User: My target is an MmcQ/YjbR family DNA-binding protein from Brevundimonas sp.: MTRDQMFACALEQPGAEDSTLHGGRCVRVRGHWIVNDSREPDALALALDHATVAFLMETEPAAYFQTPHFHGWPAVLVRYGVADPGRLREQIEKAWARRATKAQRRARGMD

My starting binder is an antibody Fv: VH: QVQLVESGGGSVQPGRSLRLSCEASGFTLGKHGMHWVRQPPGKGLEWVSSIFKRGGVTAYADSVKGRFTISRDNARNSLYLQMNSLRLEDTAFYYCAKLLVSSRREEDDNDYWGQGTLVTVSS VL: QSVLTQPPSASGTPGQRVTISCSGSSSISRYFEAYWYQQLPGTAPKLLIYRNDKRPSGVPDRFSGSRSGTSASLAISGLRSEDEADYYCAAFDYRGNFGAVFGTGTKVTVL

This is the structural model for those sequences.
Amino acid sequence: MTRDQMFACALEQPGAEDSTLHGGRCVRVRGHWIVNDSREPDALALALDHATVAFLMETEPAAYFQTPHFHGWPAVLVRYGVADPGRLREQIEKAWARRATKAQRRARGMD
Amino acid sequence: QVQLVESGGGSVQPGRSLRLSCEASGFTLGKHGMHWVRQPPGKGLEWVSSIFKRGGVTAYADSVKGRFTISRDNARNSLYLQMNSLRLEDTAFYYCAKLLVSSRREEDDNDYWGQGTLVTVSS
Amino acid sequence: QSVLTQPPSASGTPGQRVTISCSGSSSISRYFEAYWYQQLPGTAPKLLIYRNDKRPSGVPDRFSGSRSGTSASLAISGLRSEDEADYYCAAFDYRGNFGAVFGTGTKVTVL
């Protein structure tokens, strides 16, 4: 997936809003960023949880990584055009679900 | 060459505790996600718990969450499962494993499994 | 909770081809990758197939895997008496608690 495809995927989610963070583009859900431009020229930041981040970096290390800036944070960097598109779409949906309302998650069967 | 050897199984009454150990040789345990998988006699395989390489992050099956604790000691190249408040349904062979299901590294092309250790919970 | 469903049994005569299906429940990832295990009586599981269709070193090419839609399949061609065993599919559950999920198991009998 390209940068634009990743932002489009995030914005397809209910309640997702196009926004900015520190001069970069981000997508927010209920005020919390879920996808954000990074300092890395070829990657976006994705807000998840520690277990998911560890799993993605162990299972797709070419696509998912952290820099020291993200050490201790439940966020992962995703390289453009490298990650498996199906798995990545599912992780963007998961990032949304972590910030969505209970009703929104139930409507998707994700509660 | 690669070997995983479980120990610490036995027979106990419900509500008691056991600690399982798994000793690895022929590879560095701390460089991999490690797993416990159980199998009740004559029944199917059930994942129990995982410990990930990064940050010591852990995951548990709902059936054991709050009762079991996975840990490792990299200096001893060993994995552990502390099992508290044991129930009849915890009766199973317990396997220590390195599973490819958690890896897409191209150099990883096989699992490692121990022989299993039997835990029997009966009154 | 995530479930991988298999037929409880399958059978064939020596030399035949036997196939085993593996179907994910609605809570399993629609992008899951299938893994297959053989378990001989009294032994630990042995990995036969990983990432849908790949064989570990030492697994004969008469074992093959495939995936279509939300289902996976293991095929055993040239069936032999030593293939009489239990067979499990497996996948990783991205939507649940980040654990492996094992199928319900299939007993293969060689007649």
């Amino acid at each position: 997936m390209t940068r634009d495809q990743m932002f489009a995927c995030a914005l397809e989610q209910p309640g997702a809003e196009d926004s900015t963070l520190h001069g970069g583009r981000c997508v927010r859900v209920r005020g919390h960023w879920i996808v954000n431009d990074s300092r890395e020229p070829d990657a976006l930041a994705l807000a998840l949880d520690h277990a998911t981040v560890a799993f993605l970096m162990e299972t797709e290390p070419a696509a998912y990584f952290q820099t020291p800036h993200f050490h201790g944070w439940p966020a992962v960097l995703v390289r453009y055009g490298v990650a498996d598109p199906g798995r990545l779409r599912e992780q963007i949906e998961k990032a949304w679900a972590r910030r969505a309302t209970k009703a929104q998650r139930r409507a998707r069967g994700m509660d | 060459q690669v070997q995983l050897v479980e120990s610490g199984g036995g027979s106990v009454q419900p509500g008691r505790s056991l600690r399982l150990s798994c000793e690895a040789s022929g590879f560095t345990l701390g460089k991999h996600g490690m797993h416990w998988v159980r199998q009740p006699p004559g029944k199917g395989l059930e994942w129990v718990s995982s410990i990930f390489k990064r940050g010591g992050v852990t995951a548990y099956a709902d059936s054991v969450k709050g009762r079991f604790t996975i840990s490792r000691d990299n200096a001893r190249n060993s994995l552990y499962l502390q099992m508290n408040s044991l129930r009849l349904e915890d009766t199973a062979f317990y396997y220590c494993a390195k599973l490819l299901v958690s890896s897409r590294r191209e150099e990883d092309d096989n699992d490692y499994w121990g022989q299993g250790t039997l835990v029997t919970v009966s009154s | 909770q995530s479930v991988l469903t298999q037929p409880p049994s399958a059978s064939g005569t020596p030399g035949q081809r036997v196939t085993i299906s593996c179907s994910g429940s609605s809570s399993i990832s629609r992008y899951f990758e299938a893994y297959w295990y053989q378990q001989l009586p009294g032994t630990a599981p042995k990995l036969l197939i990983y990432r849908n269709d790949k064989r570990p070193s030492g697994v004969p090419d008469r074992f093959s895997g495939s995936r279509s839609g939300t289902s996976a399949s293991l095929a055993i061609s040239g069936l032999r008496s030593e293939d009489e065993a239990d067979y499990y599919c497996a996948a990783f559950d991205y939507r649940g608690n980040f654990g492996a999920v094992f199928g319900t198991g299939t007993k293969v009998t060689v007649l």

Where does it sit?

Model: Mainly on two helical stretches of the target, H50 to T59 and G86 to K94, where a nonpolar patch around A51, A54 and F55 borders charged residues. All structures and outcomes here are computed, with no experiment behind them. Binder residues are marked HC (heavy chain) or LC (light chain) and numbered sequentially along each chain; unmarked residues are the target's.

User: Is binding enhanced by G to H at HC position 33 and R to V at HC 105?

Model: No, predicted binding is essentially unaltered. Both positions originally just graze the target. HC H33 now rests on T59, but the pose shifts and HC R104 stops packing there, while HC V105 finds no steady partner. The start remains the running best.

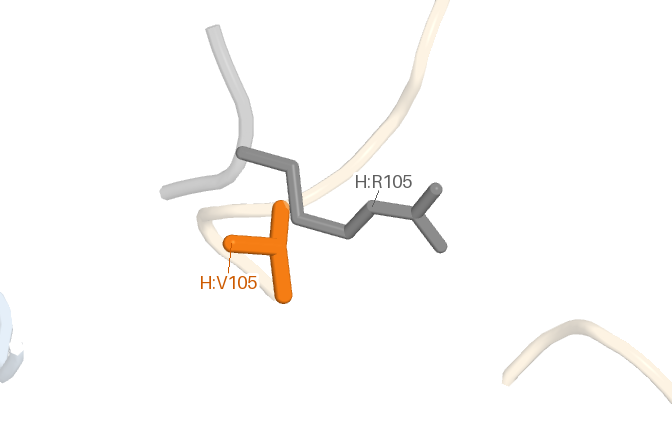
R to V at HC 105, with no target residue near enough to draw; close-ups show old side chains gray, new ones orange and target residues blue. Dashes in these pictures mark polar contacts in a single prediction; the text counts only contacts that most of the models share.

User: How does F to N at HC position 52, with F to P at LC 98, fare?

Model: It fares worse in prediction, with no reliable pose. HC F52 covers A54, F55 and E58, and LC F98 covers A51, T52 and K94, so removing both rings probably exposes the nonpolar patch.

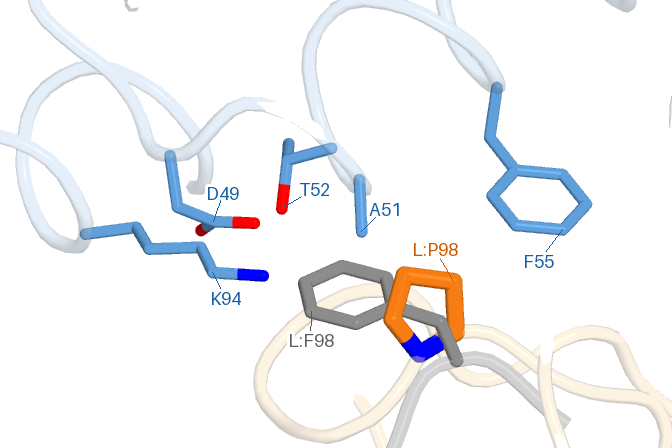
F to P at LC 98, beside A51, T52 and F55.

User: Take V to P at HC position 57, S to D at HC 102, R to P at LC 30 and E to Q at LC 33. Does that outperform the running best?

Model: No, it is predicted to underperform, and its placement is uncertain. The swaps remove the valine touching A51 and A54 and the arginine pairing with E93. Two prolines may also distort the loops.

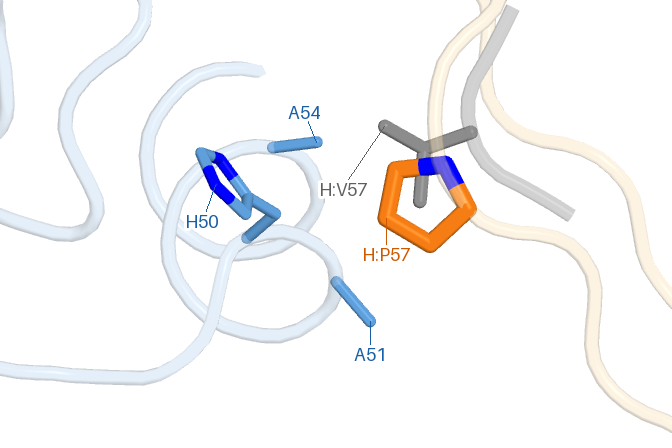
V to P at HC 57, beside H50, A51 and A54.

User: Verdict on R to K at HC position 105, S to H at LC 29, Y to I at LC 94 and F to E at LC 98?

Model: Detrimental, as modelled, with no settled pose. In the running best, LC S29 hydrogen-bonds to E90 and LC Y94 to R87. Losing those groups and bringing a charge beside A51 could all contribute.

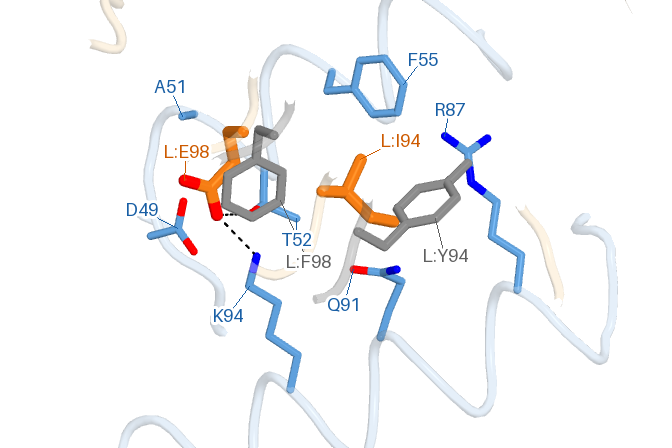
Y to I at LC 94 and F to E at LC 98, near A51, F55 and R87.

User: Can S to T at HC position 102, with E to W at LC 33, be regarded as beneficial?

Model: Yes, it is predicted to be beneficial. Two marginal positions engage in a shifted pose: HC T102 meets T59 and P61, and LC W33 lies against E60 and R87, though LC R30 loses its salt bridge to E93. A broad indole plausibly suits arginine's flat charged group. This becomes the running best.

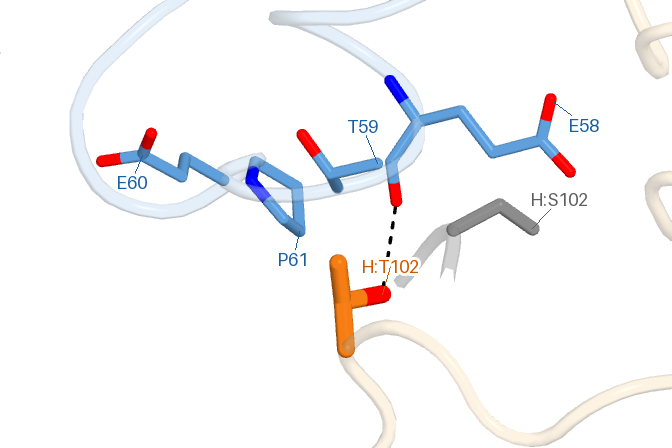
S to T at HC 102, beside T59 and P61.

User: Does T to S at HC position 102, with Y to Q at LC 94, impair binding?

Model: No, predicted binding is left intact. LC Q94 keeps the tyrosine's contacts and adds a hydrogen bond to R87, perhaps offsetting looser packing at HC 102 and the lost salt bridge between LC R95 and E90. Neither swap is kept.

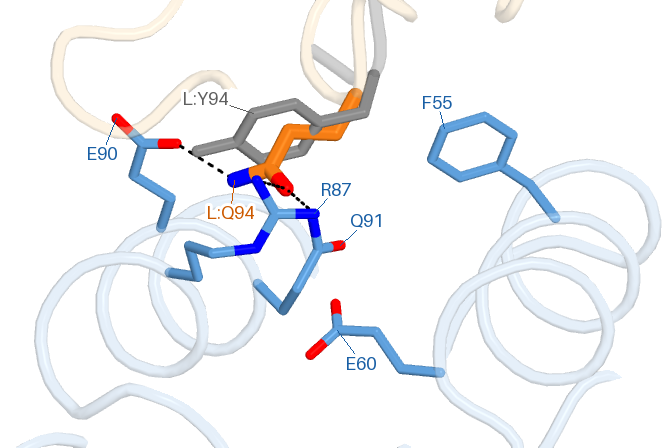
Y to Q at LC 94, beside F55, R87 and E90.

User: Is binding enhanced by Y to N at LC position 31 and R to Y at LC 95?

Model: No, computed binding is diminished. LC N31 still touches G86 and R87 but misses E90, and LC Y95 trades the E90 salt bridge for contact with M110. Reduced packing around E90 may be the cost.

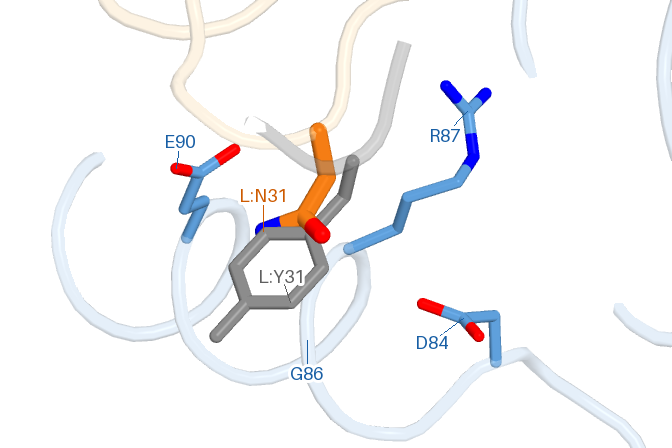
Y to N at LC 31, beside G86, R87 and E90.

User: How does this step fare: K to R at HC position 53, V to F at HC 57, T to K at HC 102 and F to D at LC 98?

Model: Far worse in prediction, without a dependable pose. Aspartate seems a poor replacement for a ring against A51, T52 and F55, and the larger HC residues may crowd the interface.

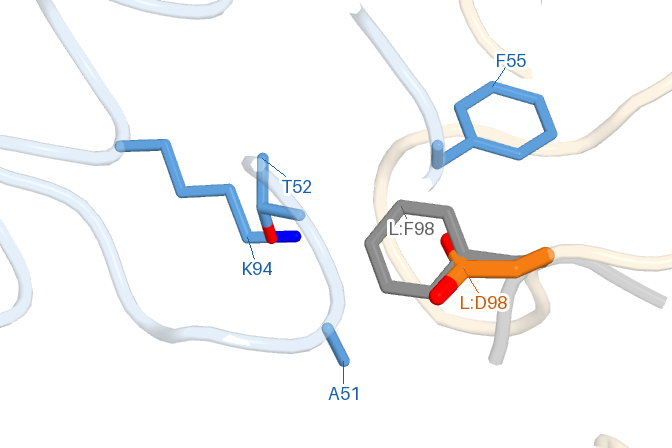
F to D at LC 98, beside A51, T52 and F55.

User: Does F to M at HC position 52, with W to Y at LC 33, outperform the running best?

Model: No, it is predicted to underperform badly, and no convincing pose emerges. Though conservative, these swaps may spoil the fit of HC F52 against F55 and E58, or of LC W33 against E60 and R87.

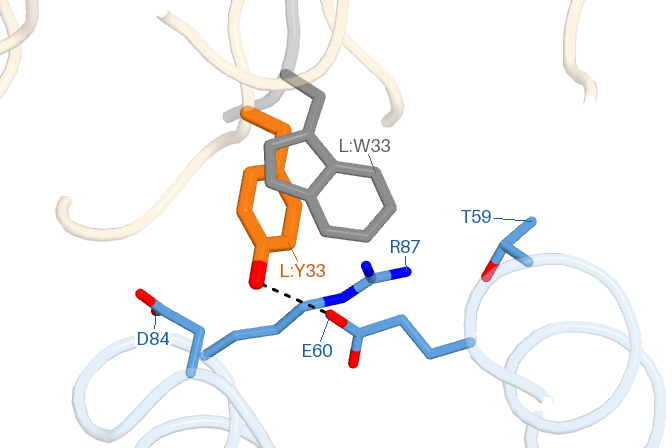
W to Y at LC 33, beside E60 and R87.

User: Verdict on T to R at HC position 102 and F to Y at LC 32?

Model: Strongly detrimental in the model, which cannot place the binder reliably. LC F32 only brushes R87, whereas HC T102 sits against T59 and P61, where a long arginine may not fit.

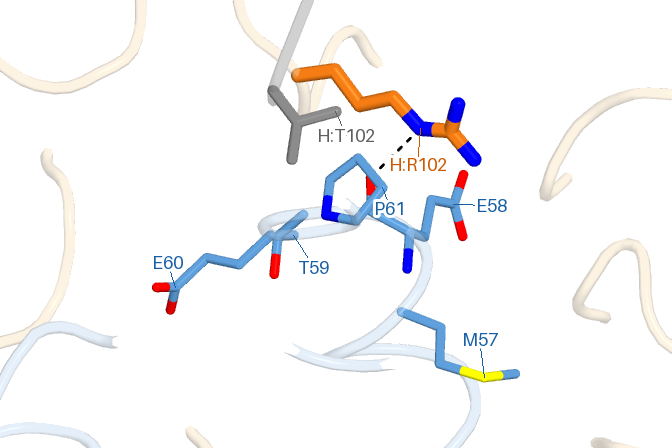
T to R at HC 102, beside T59 and P61.

User: Can S to I at HC position 103, Y to Q at LC 94, G to A at LC 96 and F to V at LC 98 be regarded as beneficial?

Model: Yes, the predicted benefit is large. LC V98 covers A51, T52 and F55 as the ring does, LC A96 reaches M110, and HC I103 grazes T59. LC Q94 leaves F55, R87 and E90 for a backbone hydrogen bond to K94. HC F52 gains A51 and HC V57 gains H50, suggesting closer seating, though no single swap can take the credit. All four enter the running best.

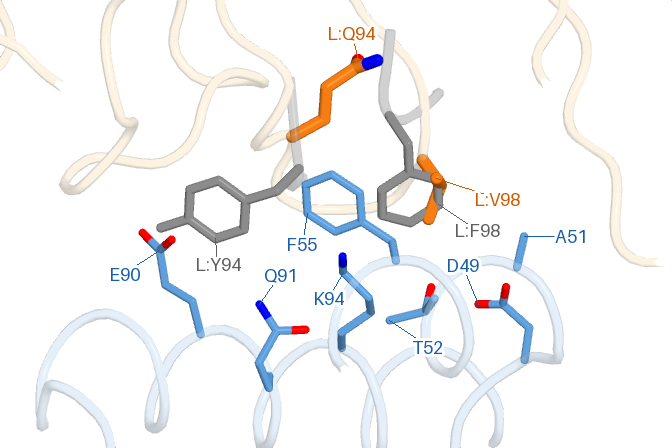
F to V at LC 98 and Y to Q at LC 94, near A51, F55 and K94.

User: Does K to D at HC position 53, with V to H at LC 98, impair binding?

Model: Yes, predicted binding is severely impaired. HC K53 lies against E58 and bonds to it through the backbone; aspartate loses both contacts and puts like charges together. That probably outweighs the new hydrogen bonds from LC H98 to T52 and K94.

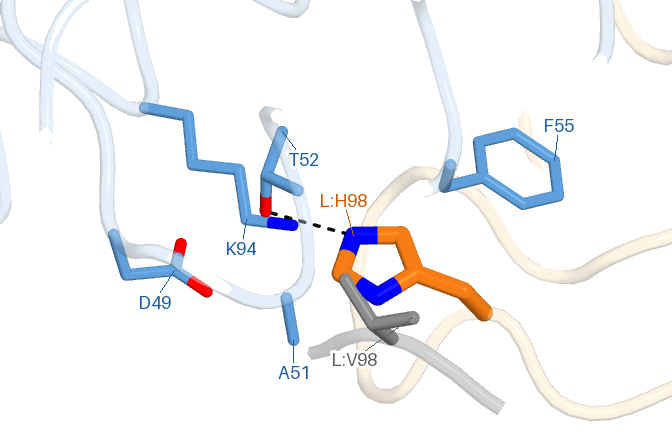
V to H at LC 98, beside T52, F55 and K94.

User: Is binding enhanced by R to T at HC position 54 and V to T at LC 98?

Model: No, modelled binding is greatly diminished. HC T54 keeps M57 but loses A54 and the hydrogen bond to Q66. LC T98, valine-sized but more polar, gives up A51 and T52 and only skims F55.

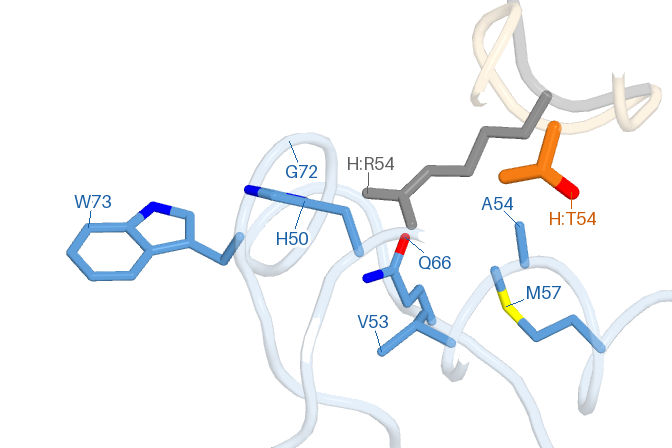
R to T at HC 54, beside A54, M57 and Q66.

User: How does I to S at HC position 103, with W to G at LC 33, fare?

Model: It is predicted to fare far worse. HC 103 is peripheral either way, but glycine loses the tryptophan's packing against E60 and R87, and the pose shifts. The missing ring is the likelier cause.

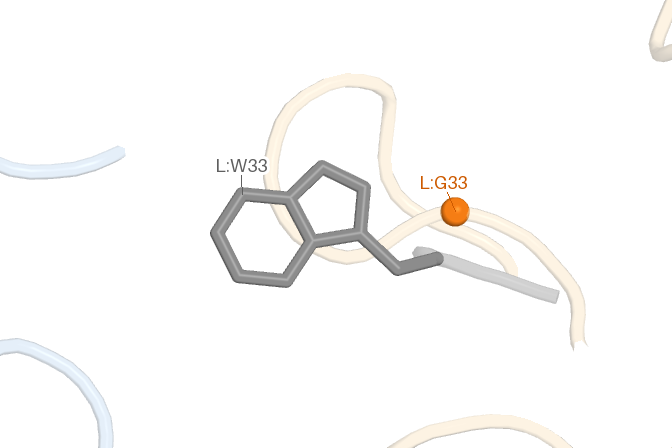
W to G at LC 33, with no target residue near enough to draw.

User: Does V to S at HC position 101, with Y to R at LC 31, outperform the running best?

Model: No, it falls far short in prediction, with no trustworthy pose. HC V101 only grazes T59, but LC Y31 spans G86, R87 and E90. Arginine there removes a ring and may repel R87.

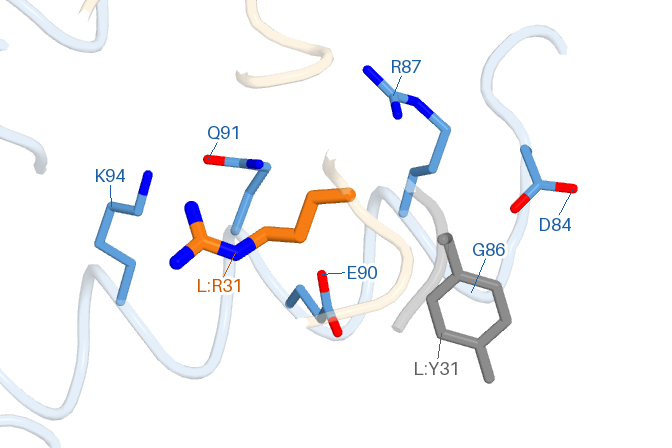
Y to R at LC 31, beside G86, R87 and E90.

User: Verdict on R to Q at HC position 54 and A to W at HC 59?

Model: Strongly detrimental, as computed. HC Q54 loses the bond to Q66 and the packing against A54 and M57. HC W59 gains A51 and F55 but may displace its neighbours, since HC F52 loses A51 and HC V57 loses H50.

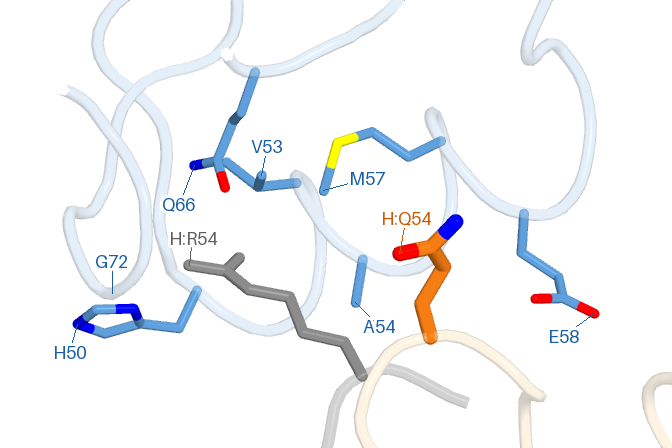
R to Q at HC 54, beside A54, M57 and Q66.

User: Can V to I at HC position 57, with T to S at HC 102, be regarded as beneficial?

Model: Yes, it is predicted to be beneficial, and both swaps are kept. HC I57 touches H50, A51 and A54 just as valine does, HC 102 still skims E58 and T59, and HC R54 loses A54. These contacts do not explain the gain, though isoleucine may fill the space better.

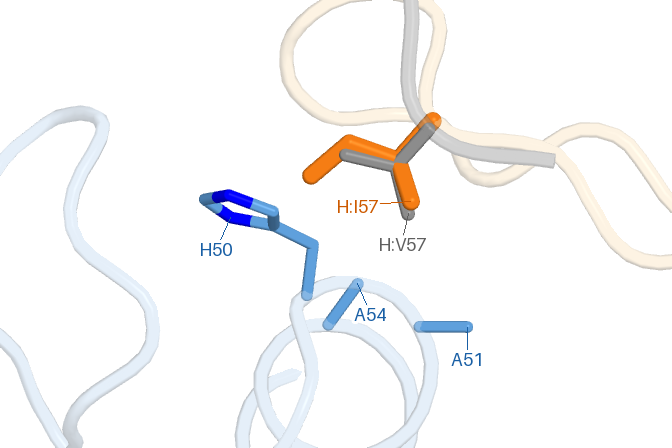
V to I at HC 57, beside H50, A51 and A54.

User: Which design is best overall?

Model: The one from that step, which has a confidently modelled interface and is predicted to bind far better than the start: VH: QVQLVESGGGSVQPGRSLRLSCEASGFTLGKHGMHWVRQPPGKGLEWVSSIFKRGGITAYADSVKGRFTISRDNARNSLYLQMNSLRLEDTAFYYCAKLLVSIRREEDDNDYWGQGTLVTVSS VL: QSVLTQPPSASGTPGQRVTISCSGSSSISRYFWAYWYQQLPGTAPKLLIYRNDKRPSGVPDRFSGSRSGTSASLAISGLRSEDEADYYCAAFDQRANVGAVFGTGTKVTVL

It carries HC I57 and I103, and LC W33, Q94, A96 and V98.

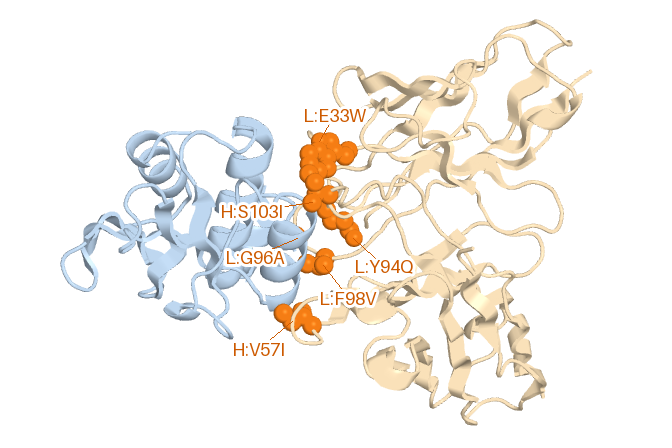
The final complex, with the target pale blue, the binder pale orange and changed side chains as orange spheres.

User: What does this target want from a binder?

Model: Every step combines swaps, so individual roles are inferred. The predictions favor nonpolar cover from H50 to F55: rings at HC 52 and LC 92, and branched aliphatic residues at HC 57 and LC 98. Around R87 they favor the aromatics LC Y31 and LC W33, with LC D93 supplying a salt bridge. Long basic residues suit HC 53, against E58, and HC 54, reaching Q66, while HC 102 suits a small serine or threonine.

They disfavor an acid at HC 53, shorter residues at HC 54, charges at HC 102, polar residues or proline at LC 98, and shrinking LC W33. Extra hydrogen bonds or bulk do not appear to repay the loss of these contacts.